# Redesigning a nanobody against a sigma-70 region 2 domain

The binder covers a helical face of its target, the RNA polymerase sigma-70 region 2 domain-containing protein from *Ruminococcus gnavus*. Greasy side chains (valine, leucine, isoleucine) and tyrosines line much of this face, with acidic residues and an exposed glycine among them. An arginine and a lysine add positive charge, and a loop near the end of the chain shown borders the patch.

The structures and outcomes below are computed, not measured: each effect comes from comparing how a structure prediction model rated the interface before and after a change. Whether any of these designs really binds is unknown.

Target sequence: MMSKDTDDIKLIKKAIRGNSTAYGYLIEKHRTYLYKMAFLYTKNEQDALDVVGDTVLKGYLQIKTRLCFRHGLHEC

Starting nanobody sequence: QVQLQESGGGLVQPGGSLRLSCAASGDIRSILFTGWYRQSPGKQRELVATIFSGGSTRHVYSVKGRFTISRENAKNAWYLQMNSLKPEDTGVYYCHAFSFLSDNSWGQGTQVTVSS

The predicted pose of the binder on its target:
Amino acid sequence: MMSKDTDDIKLIKKAIRGNSTAYGYLIEKHRTYLYKMAFLYTKNEQDALDVVGDTVLKGYLQIKTRLCFRHGLHEC
Amino acid sequence: QVQLQESGGGLVQPGGSLRLSCAASGDIRSILFTGWYRQSPGKQRELVATIFSGGSTRHVYSVKGRFTISRENAKNAWYLQMNSLKPEDTGVYYCHAFSFLSDNSWGQGTQVTVSS
Repeated sequence: MMSKDTDDIKLIKKAIRGNSTAYGYLIEKHRTYLYKMAFLYTKNEQDALDVVGDTVLKGYLQIKTRLCFRHGLHEC
Repeated sequence: QVQLQESGGGLVQPGGSLRLSCAASGDIRSILFTGWYRQSPGKQRELVATIFSGGSTRHVYSVKGRFTISRENAKNAWYLQMNSLKPEDTGVYYCHAFSFLSDNSWGQGTQVTVSS
């Protein structure tokens, strides 16, 4: 396991457990890659920004859902 | 950090309208998207609408056609225009921002009550 992959794994573990700050660091770390991939498919900067935003939002909502299951629905 | 301040909530009759406002300050350049969430008593906080940095908007099905999210970049502000309000729209509405490198930012919430 490469040292860069090890850092991502630590952040992924924290994010999966509901740590939105760790999720934010993961997204920032890979933001250039995300934009480049989105632009390759959309060929438009605004569309690429929206694709990245939508992808990040879906991940964020999944993190919140897992936190709710951990603490019960009353804390959501 | 980004600080958010909501306003515009209140008491309104069914079929009425309200406009919620969210003003942002602090490190606003890192915001990727903003949105509105709502929470009714005994229910989980739910997404209502989102506006992305590229300009696209999303609305959940239950509010589509009645609510419109918009943005005024010159004022660092976002709005939720709520028309044809129903009693099931009652709840606390929260402005939310997601930014790179920082915690999520939430406003303190503004109460919307739709009652006869």

Both chains are numbered sequentially, so nanobody positions do not follow an antibody numbering scheme.

In the starting nanobody, Leu32 and Phe33 of CDR1 lay against the target's Gly53 and Val56. In CDR2, Phe52 covered the target's Asp50, Gly53, Asp54 and Leu57, while the backbones of Gly54, Gly55 and Ser56 hydrogen-bonded to Asp50. In CDR3, Phe98 met the target's Tyr23, Gly24, Val56 and Tyr60, and Phe100 met Ile27, Glu28 and Arg31. Framework residues Tyr37, Gln39 and Gln44 reached the target's Leu61 and Cys76. This design was the first reference.

## 1. p.Leu101Tyr

The mutation p.Leu101Tyr, in CDR3, left predicted binding essentially unchanged, so the reference stayed as it was. Leu101 had rested against the target's Glu28, and Tyr101 did the same. The aromatic ring and hydroxyl apparently brought nothing extra at this spot.

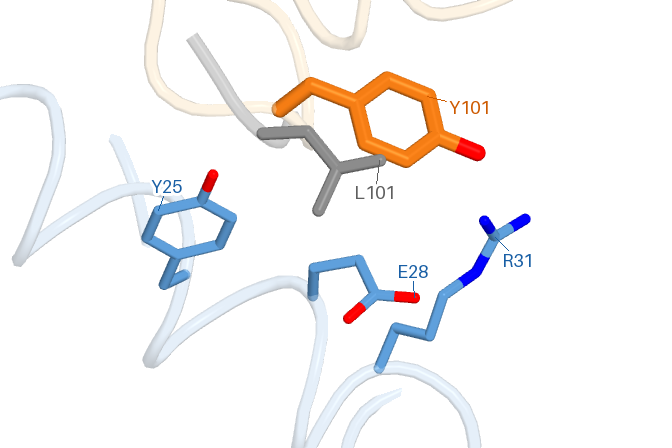
Close-up of p.Leu101Tyr, with the old side chain in gray, the new one in orange and the target's Tyr25, Glu28 and Arg31 in blue. Each close-up shows one of several predicted models, with close polar atoms joined by dashes; the text follows the consensus of the predictions, so the two can differ.

## 2. p.Phe100Tyr

With p.Phe100Tyr, also in CDR3, the variant was predicted to bind about as well as the reference, which was kept. Phenylalanine and tyrosine both contacted the target's Ile27, Glu28 and Arg31. Since both are aromatic and similar in size, the added hydroxyl probably mattered little.

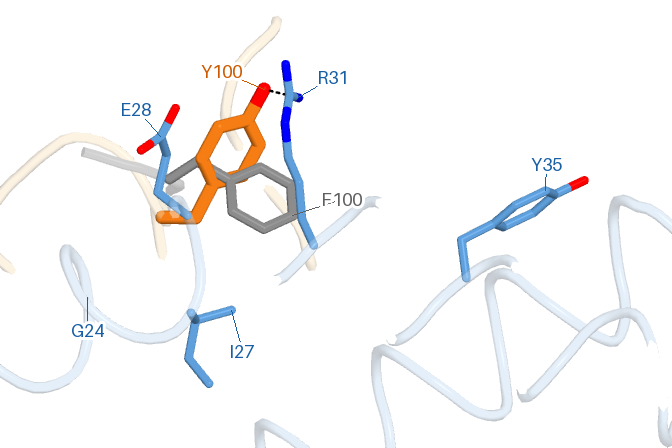
Close-up of p.Phe100Tyr with the target's Gly24, Ile27, Glu28, Arg31 and Tyr35.

## 3. p.Gly54Ser

The CDR2 mutation p.Gly54Ser was computed to be unfavorable, and the reference did not change. Gly54 had used its backbone to hydrogen-bond to the target's Asp50. The variant's contacts could not be modelled reliably, but a side chain where glycine had none may have disturbed this close approach.

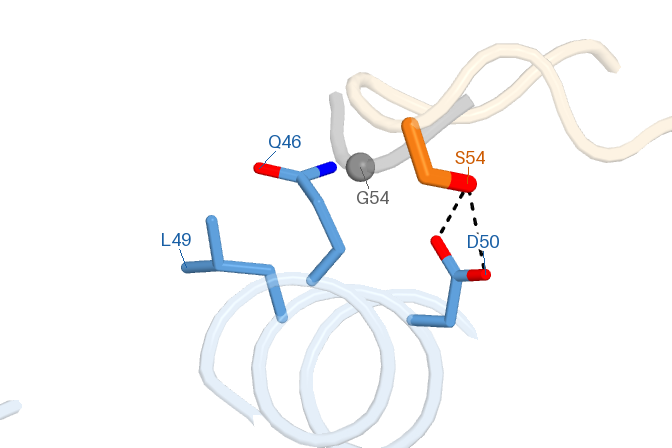
Close-up of p.Gly54Ser with the target's Gln46, Leu49 and Asp50.

## 4. p.Leu32Ile/p.Thr50Ser/p.Ser53Asn/p.Gly54Asp

This variant combined one CDR1 mutation, p.Leu32Ile, with three in CDR2: p.Thr50Ser, p.Ser53Asn and p.Gly54Asp. It was a much poorer predicted binder and was dropped. In the reference, Leu32 touched the target's Gly53 and Val56, Thr50 touched Leu57, Ser53 lightly brushed Leu49 and Asp50, and the Gly54 backbone bonded to Asp50. Placing a negative aspartate near the target's negative Asp50 may have contributed, but the four effects cannot be separated.

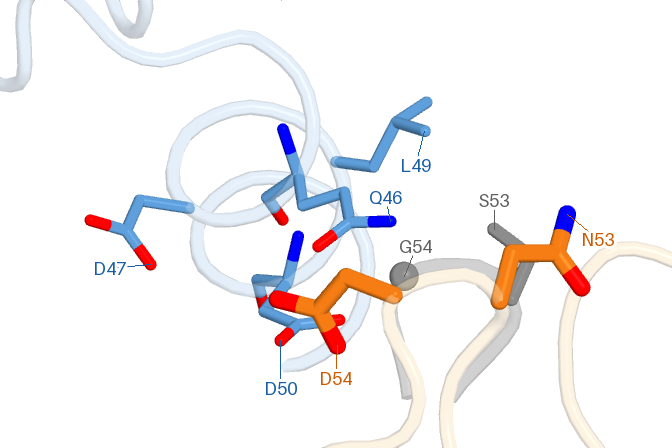
Close-up of p.Gly54Asp and p.Ser53Asn, the variant laid onto the earlier design's pose, with the target's Gln46, Asp47, Leu49 and Asp50.

## 5. p.Leu101Met

The CDR3 mutation p.Leu101Met made no real difference to predicted binding, and the reference was retained. Met101 kept the contact with the target's Glu28 and added one with Tyr25. Both side chains are hydrophobic and of similar size, which may be why the exchange was neutral.

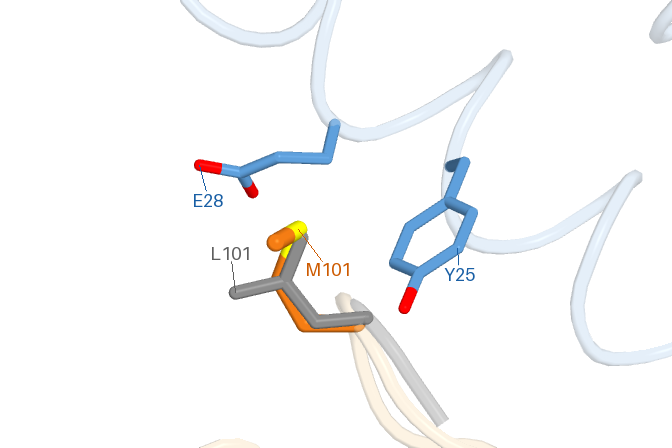
Close-up of p.Leu101Met with the target's Tyr25 and Glu28.

## 6. p.Phe52Leu

The variant p.Phe52Leu, in CDR2, was expected to be a weaker binder, so phenylalanine stayed. Phe52 had spread over the target's Asp50, Gly53, Asp54 and Leu57. Leucine is smaller and has no aromatic ring, so it probably covered this patch less well, although its own contacts were not resolved with confidence.

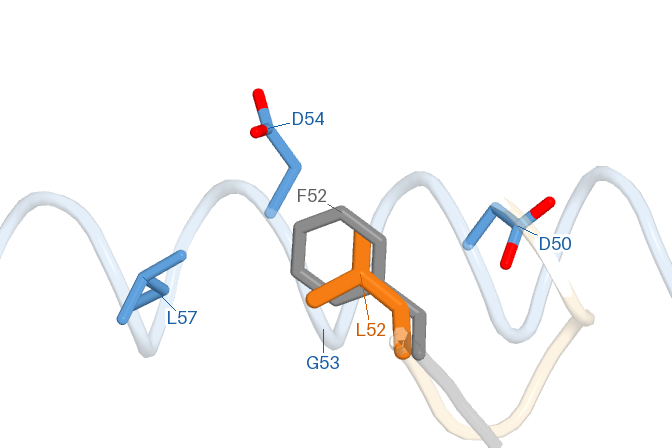
Close-up of p.Phe52Leu with the target's Asp50, Gly53, Asp54 and Leu57.

## 7. p.Phe33Leu

In CDR1, p.Phe33Leu was computed to be unfavorable, and the reference again stood. Phe33 had filled the space beside the target's Gly53, Val56 and Leu57. Leucine preserved the greasy character but not the ring or its size, which is the likeliest reason for the loss.

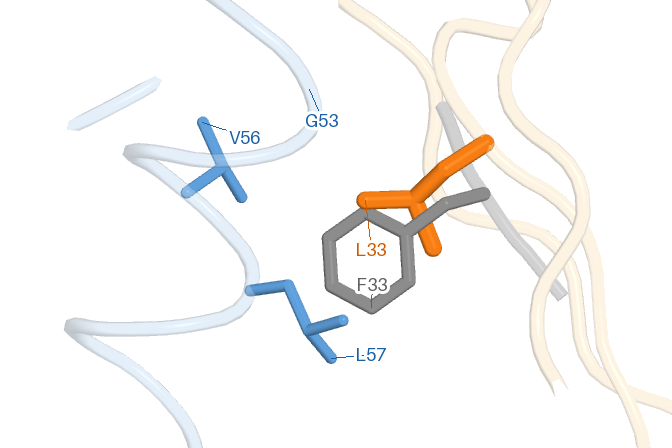
Close-up of p.Phe33Leu with the target's Gly53, Val56 and Leu57.

## 8. p.Ser56Gly

For p.Ser56Gly, in CDR2, predicted binding was stronger, and the variant became the new reference. Ser56 had engaged the target's Asp50 through its backbone and its side chain. Gly56 kept only the backbone hydrogen bond. The side chain's own bond therefore seems to have been dispensable, though the contacts do not show why losing it helped.

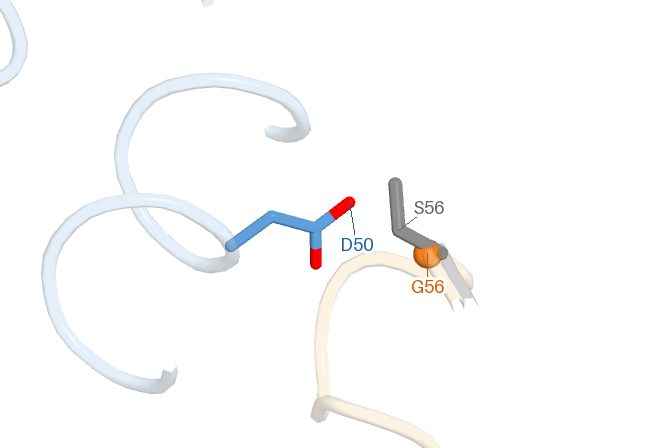
Close-up of p.Ser56Gly with the target's Asp50.

## 9. p.Phe33Leu/p.Phe52Arg/p.Gly55Lys/p.Phe98Ile

Built on the Gly56 reference, this variant carried p.Phe33Leu in CDR1, p.Phe52Arg and p.Gly55Lys in CDR2, and p.Phe98Ile in CDR3. Its predicted binding was far weaker, and none of the four was adopted. Three aromatic rings disappeared, including Phe98, which had met the target's Tyr23, Val56 and Tyr60. The new positive charges near the target's Asp50 and Asp54 evidently did not compensate, but no single mutation can be blamed.

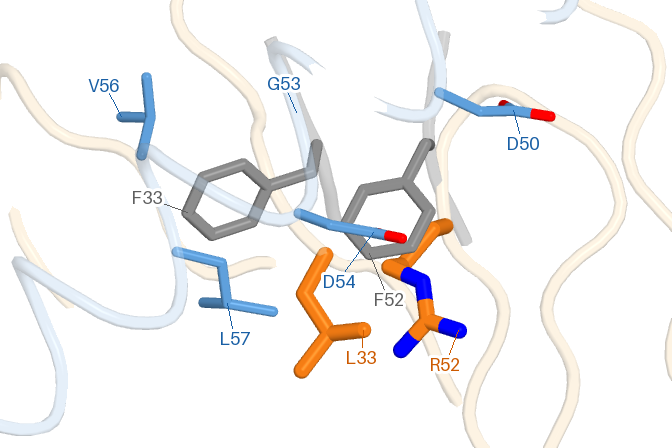
Close-up of p.Phe52Arg and p.Phe33Leu with the target's Asp50, Gly53, Asp54, Val56 and Leu57.

## 10. p.Ser53Asn/p.Gly55Tyr/p.Arg58Tyr/p.Asn104Leu

Three CDR2 mutations, p.Ser53Asn, p.Gly55Tyr and p.Arg58Tyr, were joined by p.Asn104Leu in CDR3. The combination was expected to be a much weaker binder, and the reference remained. Arg58 had formed a salt bridge with the target's Asp54, and Asn104 had hydrogen-bonded to Ser20 and touched Tyr60. Tyrosine carries no charge to pair with Asp54, a plausible part of the loss, but only one change among four.

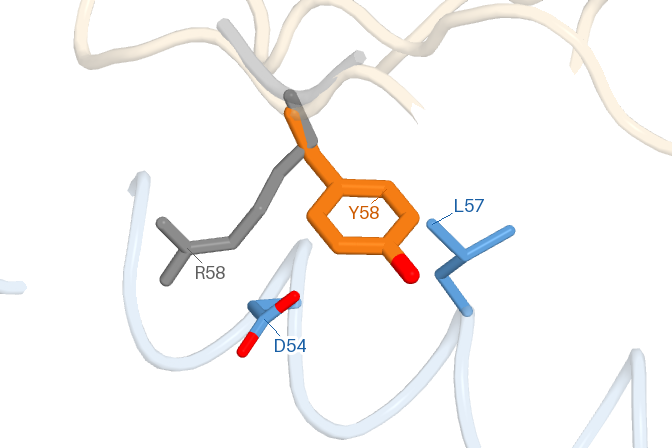
Close-up of p.Arg58Tyr, the variant laid onto the earlier design's pose, with the target's Asp54 and Leu57.

## 11. p.Ser102Gly

The CDR3 mutation p.Ser102Gly gave a better predicted binder, which became the reference. Ser102 had made no steady contact with the target, whereas Gly102 lightly touched Ser20, Gly24 and Tyr25. Phe100 meanwhile lost its contact with the target's Glu28. Glycine's small size may have let the loop settle closer, but such faint contacts are weak evidence.

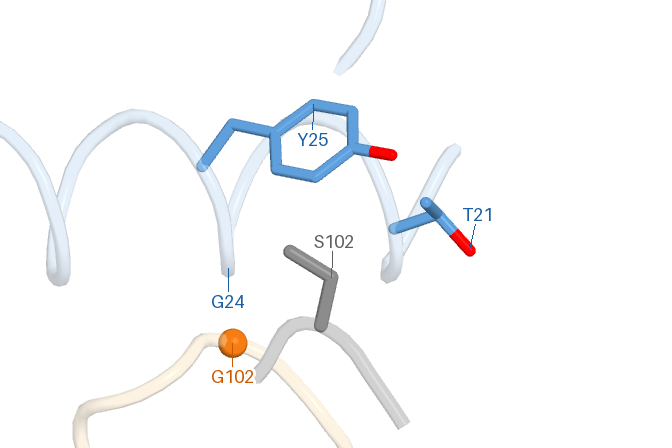
Close-up of p.Ser102Gly with the target's Thr21, Gly24 and Tyr25.

## 12. p.Phe33Glu/p.Arg58Asn/p.Phe100Arg/p.Leu101Gly

This variant changed CDR1 with p.Phe33Glu, CDR2 with p.Arg58Asn, and CDR3 with p.Phe100Arg and p.Leu101Gly. Together they were computed to be strongly unfavorable, so the reference was unchanged. Phe33 had faced the target's Gly53, Val56 and Leu57, and a charged glutamate is a poor match for the two greasy side chains there. That may have hurt, as may the loss of the Arg58 salt bridge to Asp54, but the set does not separate them.

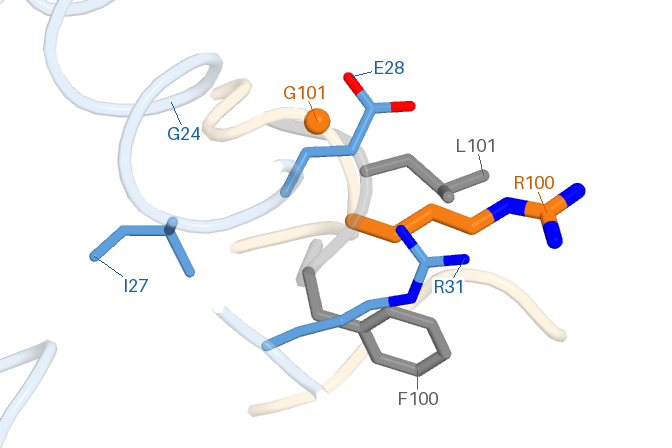
Close-up of p.Phe100Arg and p.Leu101Gly, the variant laid onto the earlier design's pose, with the target's Gly24, Ile27, Glu28 and Arg31.

## 13. p.Gly56Ser/p.Phe100Arg/p.Leu101Gly/p.Asn104Asp

Here p.Gly56Ser, reversing an earlier CDR2 change, accompanied p.Phe100Arg, p.Leu101Gly and p.Asn104Asp in CDR3. Predicted binding was far weaker, and the variant was discarded. It did gain polar contacts, including a salt bridge from Asp104 to the target's Lys64. However, Arg100 came close to the target's Arg31, an unfavorable pairing of like charges, and Leu32 lost its contacts with Val52, Gly53 and Val56. The share of each mutation is unknown.

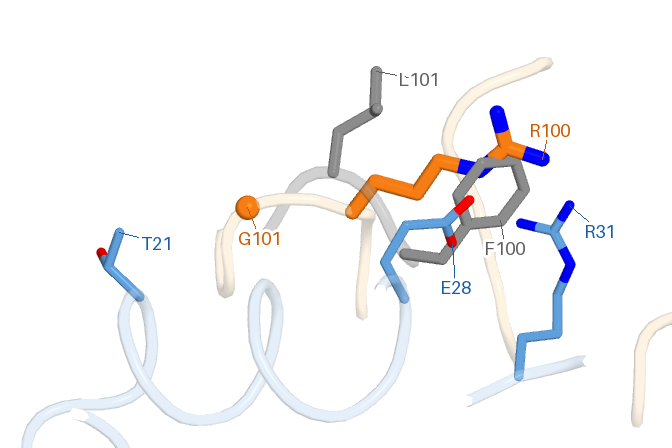
Close-up of p.Phe100Arg and p.Leu101Gly, the old binder laid onto the new pose, with the target's Thr21, Glu28 and Arg31.

## 14. p.Thr34Val/p.Phe98Trp/p.Phe100Trp/p.Leu101Pro

One CDR1 mutation, p.Thr34Val, was combined with p.Phe98Trp, p.Phe100Trp and p.Leu101Pro in CDR3. The result was a better predicted binder, and all four were carried forward. Trp100 met the target's Ile27, Glu28 and Arg31, where Phe100 had met only Arg31. Trp98 exchanged Tyr23 and Tyr60 for Ile27 while keeping Val56, and Pro101 rested on Glu28. Tryptophan's larger aromatic surface may have helped, but the gain belongs to the set. Residue 34 had no steady target contact before or after.

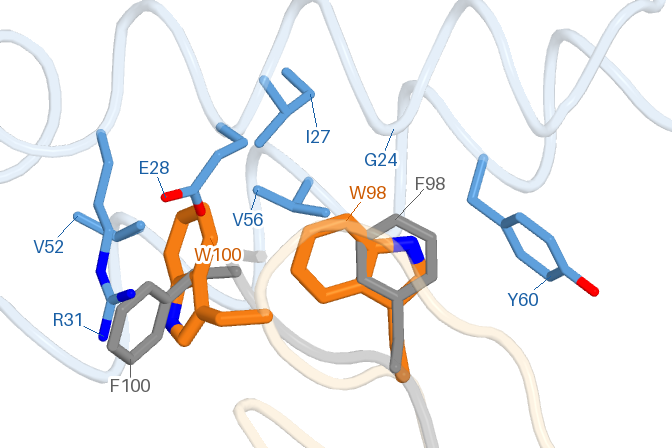
Close-up of p.Phe98Trp and p.Phe100Trp with the target's Gly24, Ile27, Glu28, Arg31, Val52, Val56 and Tyr60.

## 15. p.Leu32Tyr

In CDR1, p.Leu32Tyr was expected to be a much weaker binder, and Leu32 was kept. Leu32 had sat firmly against the target's Val52, Gly53 and Val56, while Tyr32 only grazed the two valines. Tyrosine is bulkier and more polar, so it probably fitted this greasy spot poorly. Contacts from Tyr37 to Leu61 and from His96 to Tyr60 were also lost.

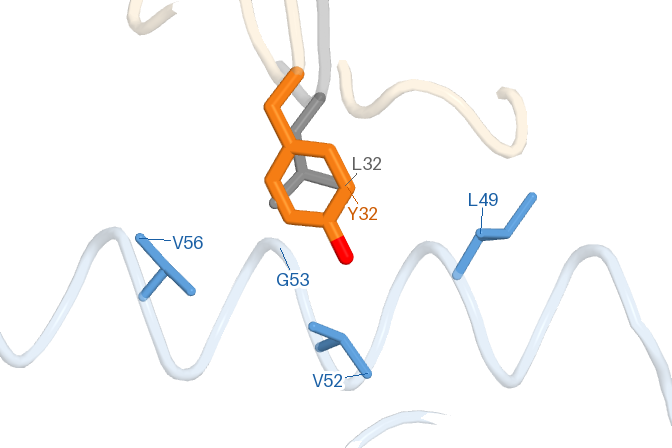
Close-up of p.Leu32Tyr with the target's Leu49, Val52, Gly53 and Val56.

## 16. p.Gly55Met

The CDR2 mutation p.Gly55Met made for a far poorer predicted binder, and the reference held. Gly55 had offered its backbone to the target's Asp50. Methionine put a sizeable side chain where there had been none, which may have prevented that close contact. The variant's own contacts remained uncertain.

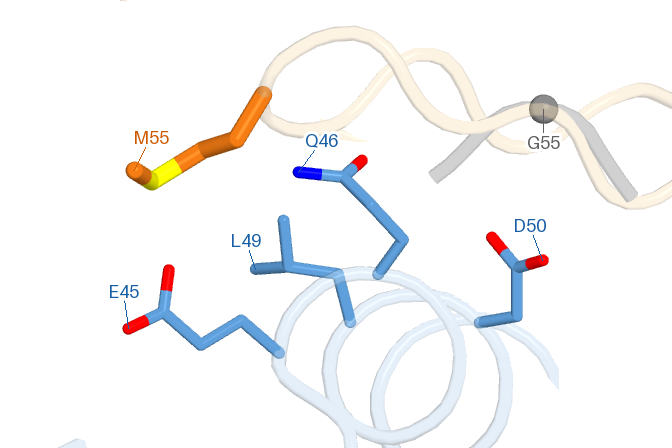
Close-up of p.Gly55Met, the variant laid onto the earlier design's pose, with the target's Glu45, Gln46, Leu49 and Asp50.

## 17. p.Pro101Phe

With p.Pro101Phe, in CDR3, predicted binding was weaker, and proline stayed. The contact of residue 101 moved from the target's Glu28 to Arg31. Trp100 gained a backbone hydrogen bond to Arg31 but lost Ile27, and the hydrogen bond from His96 to Tyr60 vanished. With gains and losses mixed, the contacts give no single clear reason.

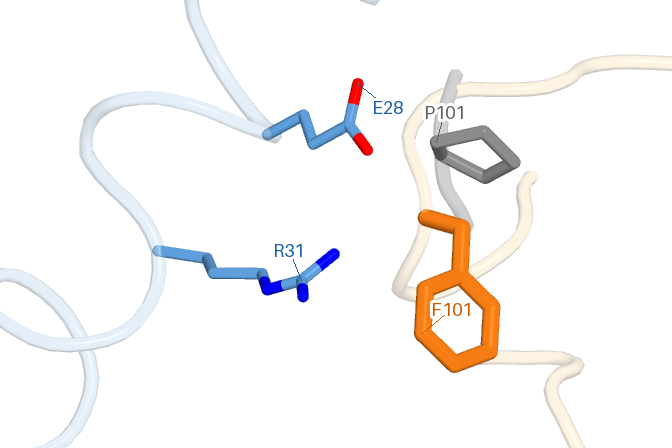
Close-up of p.Pro101Phe with the target's Glu28 and Arg31.

## The best design

The best design overall was the variant from trial 14, predicted to bind far better than the starting nanobody. It carried p.Thr34Val/p.Ser56Gly/p.Phe98Trp/p.Phe100Trp/p.Leu101Pro/p.Ser102Gly, and its modelled interface was only moderately confident.

Final nanobody sequence: QVQLQESGGGLVQPGGSLRLSCAASGDIRSILFVGWYRQSPGKQRELVATIFSGGGTRHVYSVKGRFTISRENAKNAWYLQMNSLKPEDTGVYYCHAWSWPGDNSWGQGTQVTVSS

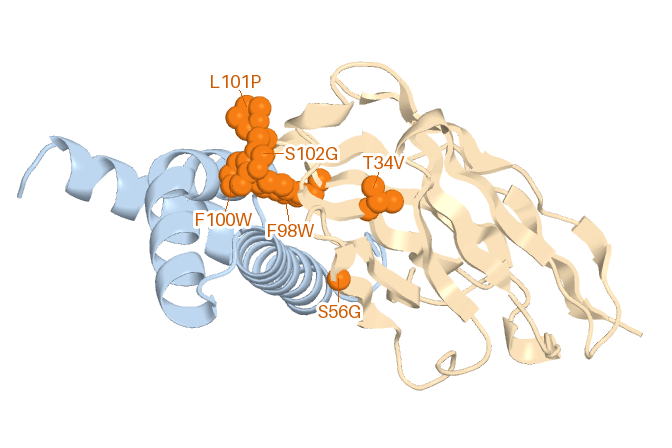
The whole final complex, with the target in pale blue, the binder in pale orange and the side chains that differ from the start as orange spheres.

## What this target wants from a binder

The predictions favored a greasy CDR1, with Leu32 and Phe33 against the target's Gly53, Val56 and neighboring residues. Tyrosine at 32 and leucine at 33 each did worse alone. In CDR2, they favored an aromatic Phe52 over the patch from Asp50 to Leu57, followed by glycines at 54, 55 and 56 whose backbones bond to Asp50. Serine at 54 and methionine at 55 were each unfavorable, while glycine at 56 improved on serine.

In CDR3, an aromatic residue at 100 suited the target's Ile27, Glu28 and Arg31. Phenylalanine and tyrosine were equivalent, and tryptophan arrived in a favorable set, as did Trp98. Position 101 tolerated leucine, tyrosine or methionine in the starting design, but phenylalanine was worse than proline once the tryptophans were present. Glycine at 102 was favored over serine.

The predictions advise against side chains on the glycines facing Asp50 and against shrinking the aromatics at 33 and 52. More tentatively, because the evidence comes only from combinations, they also advise against arginine at 100, near the target's Arg31, and against giving up Arg58, which can pair with Asp54.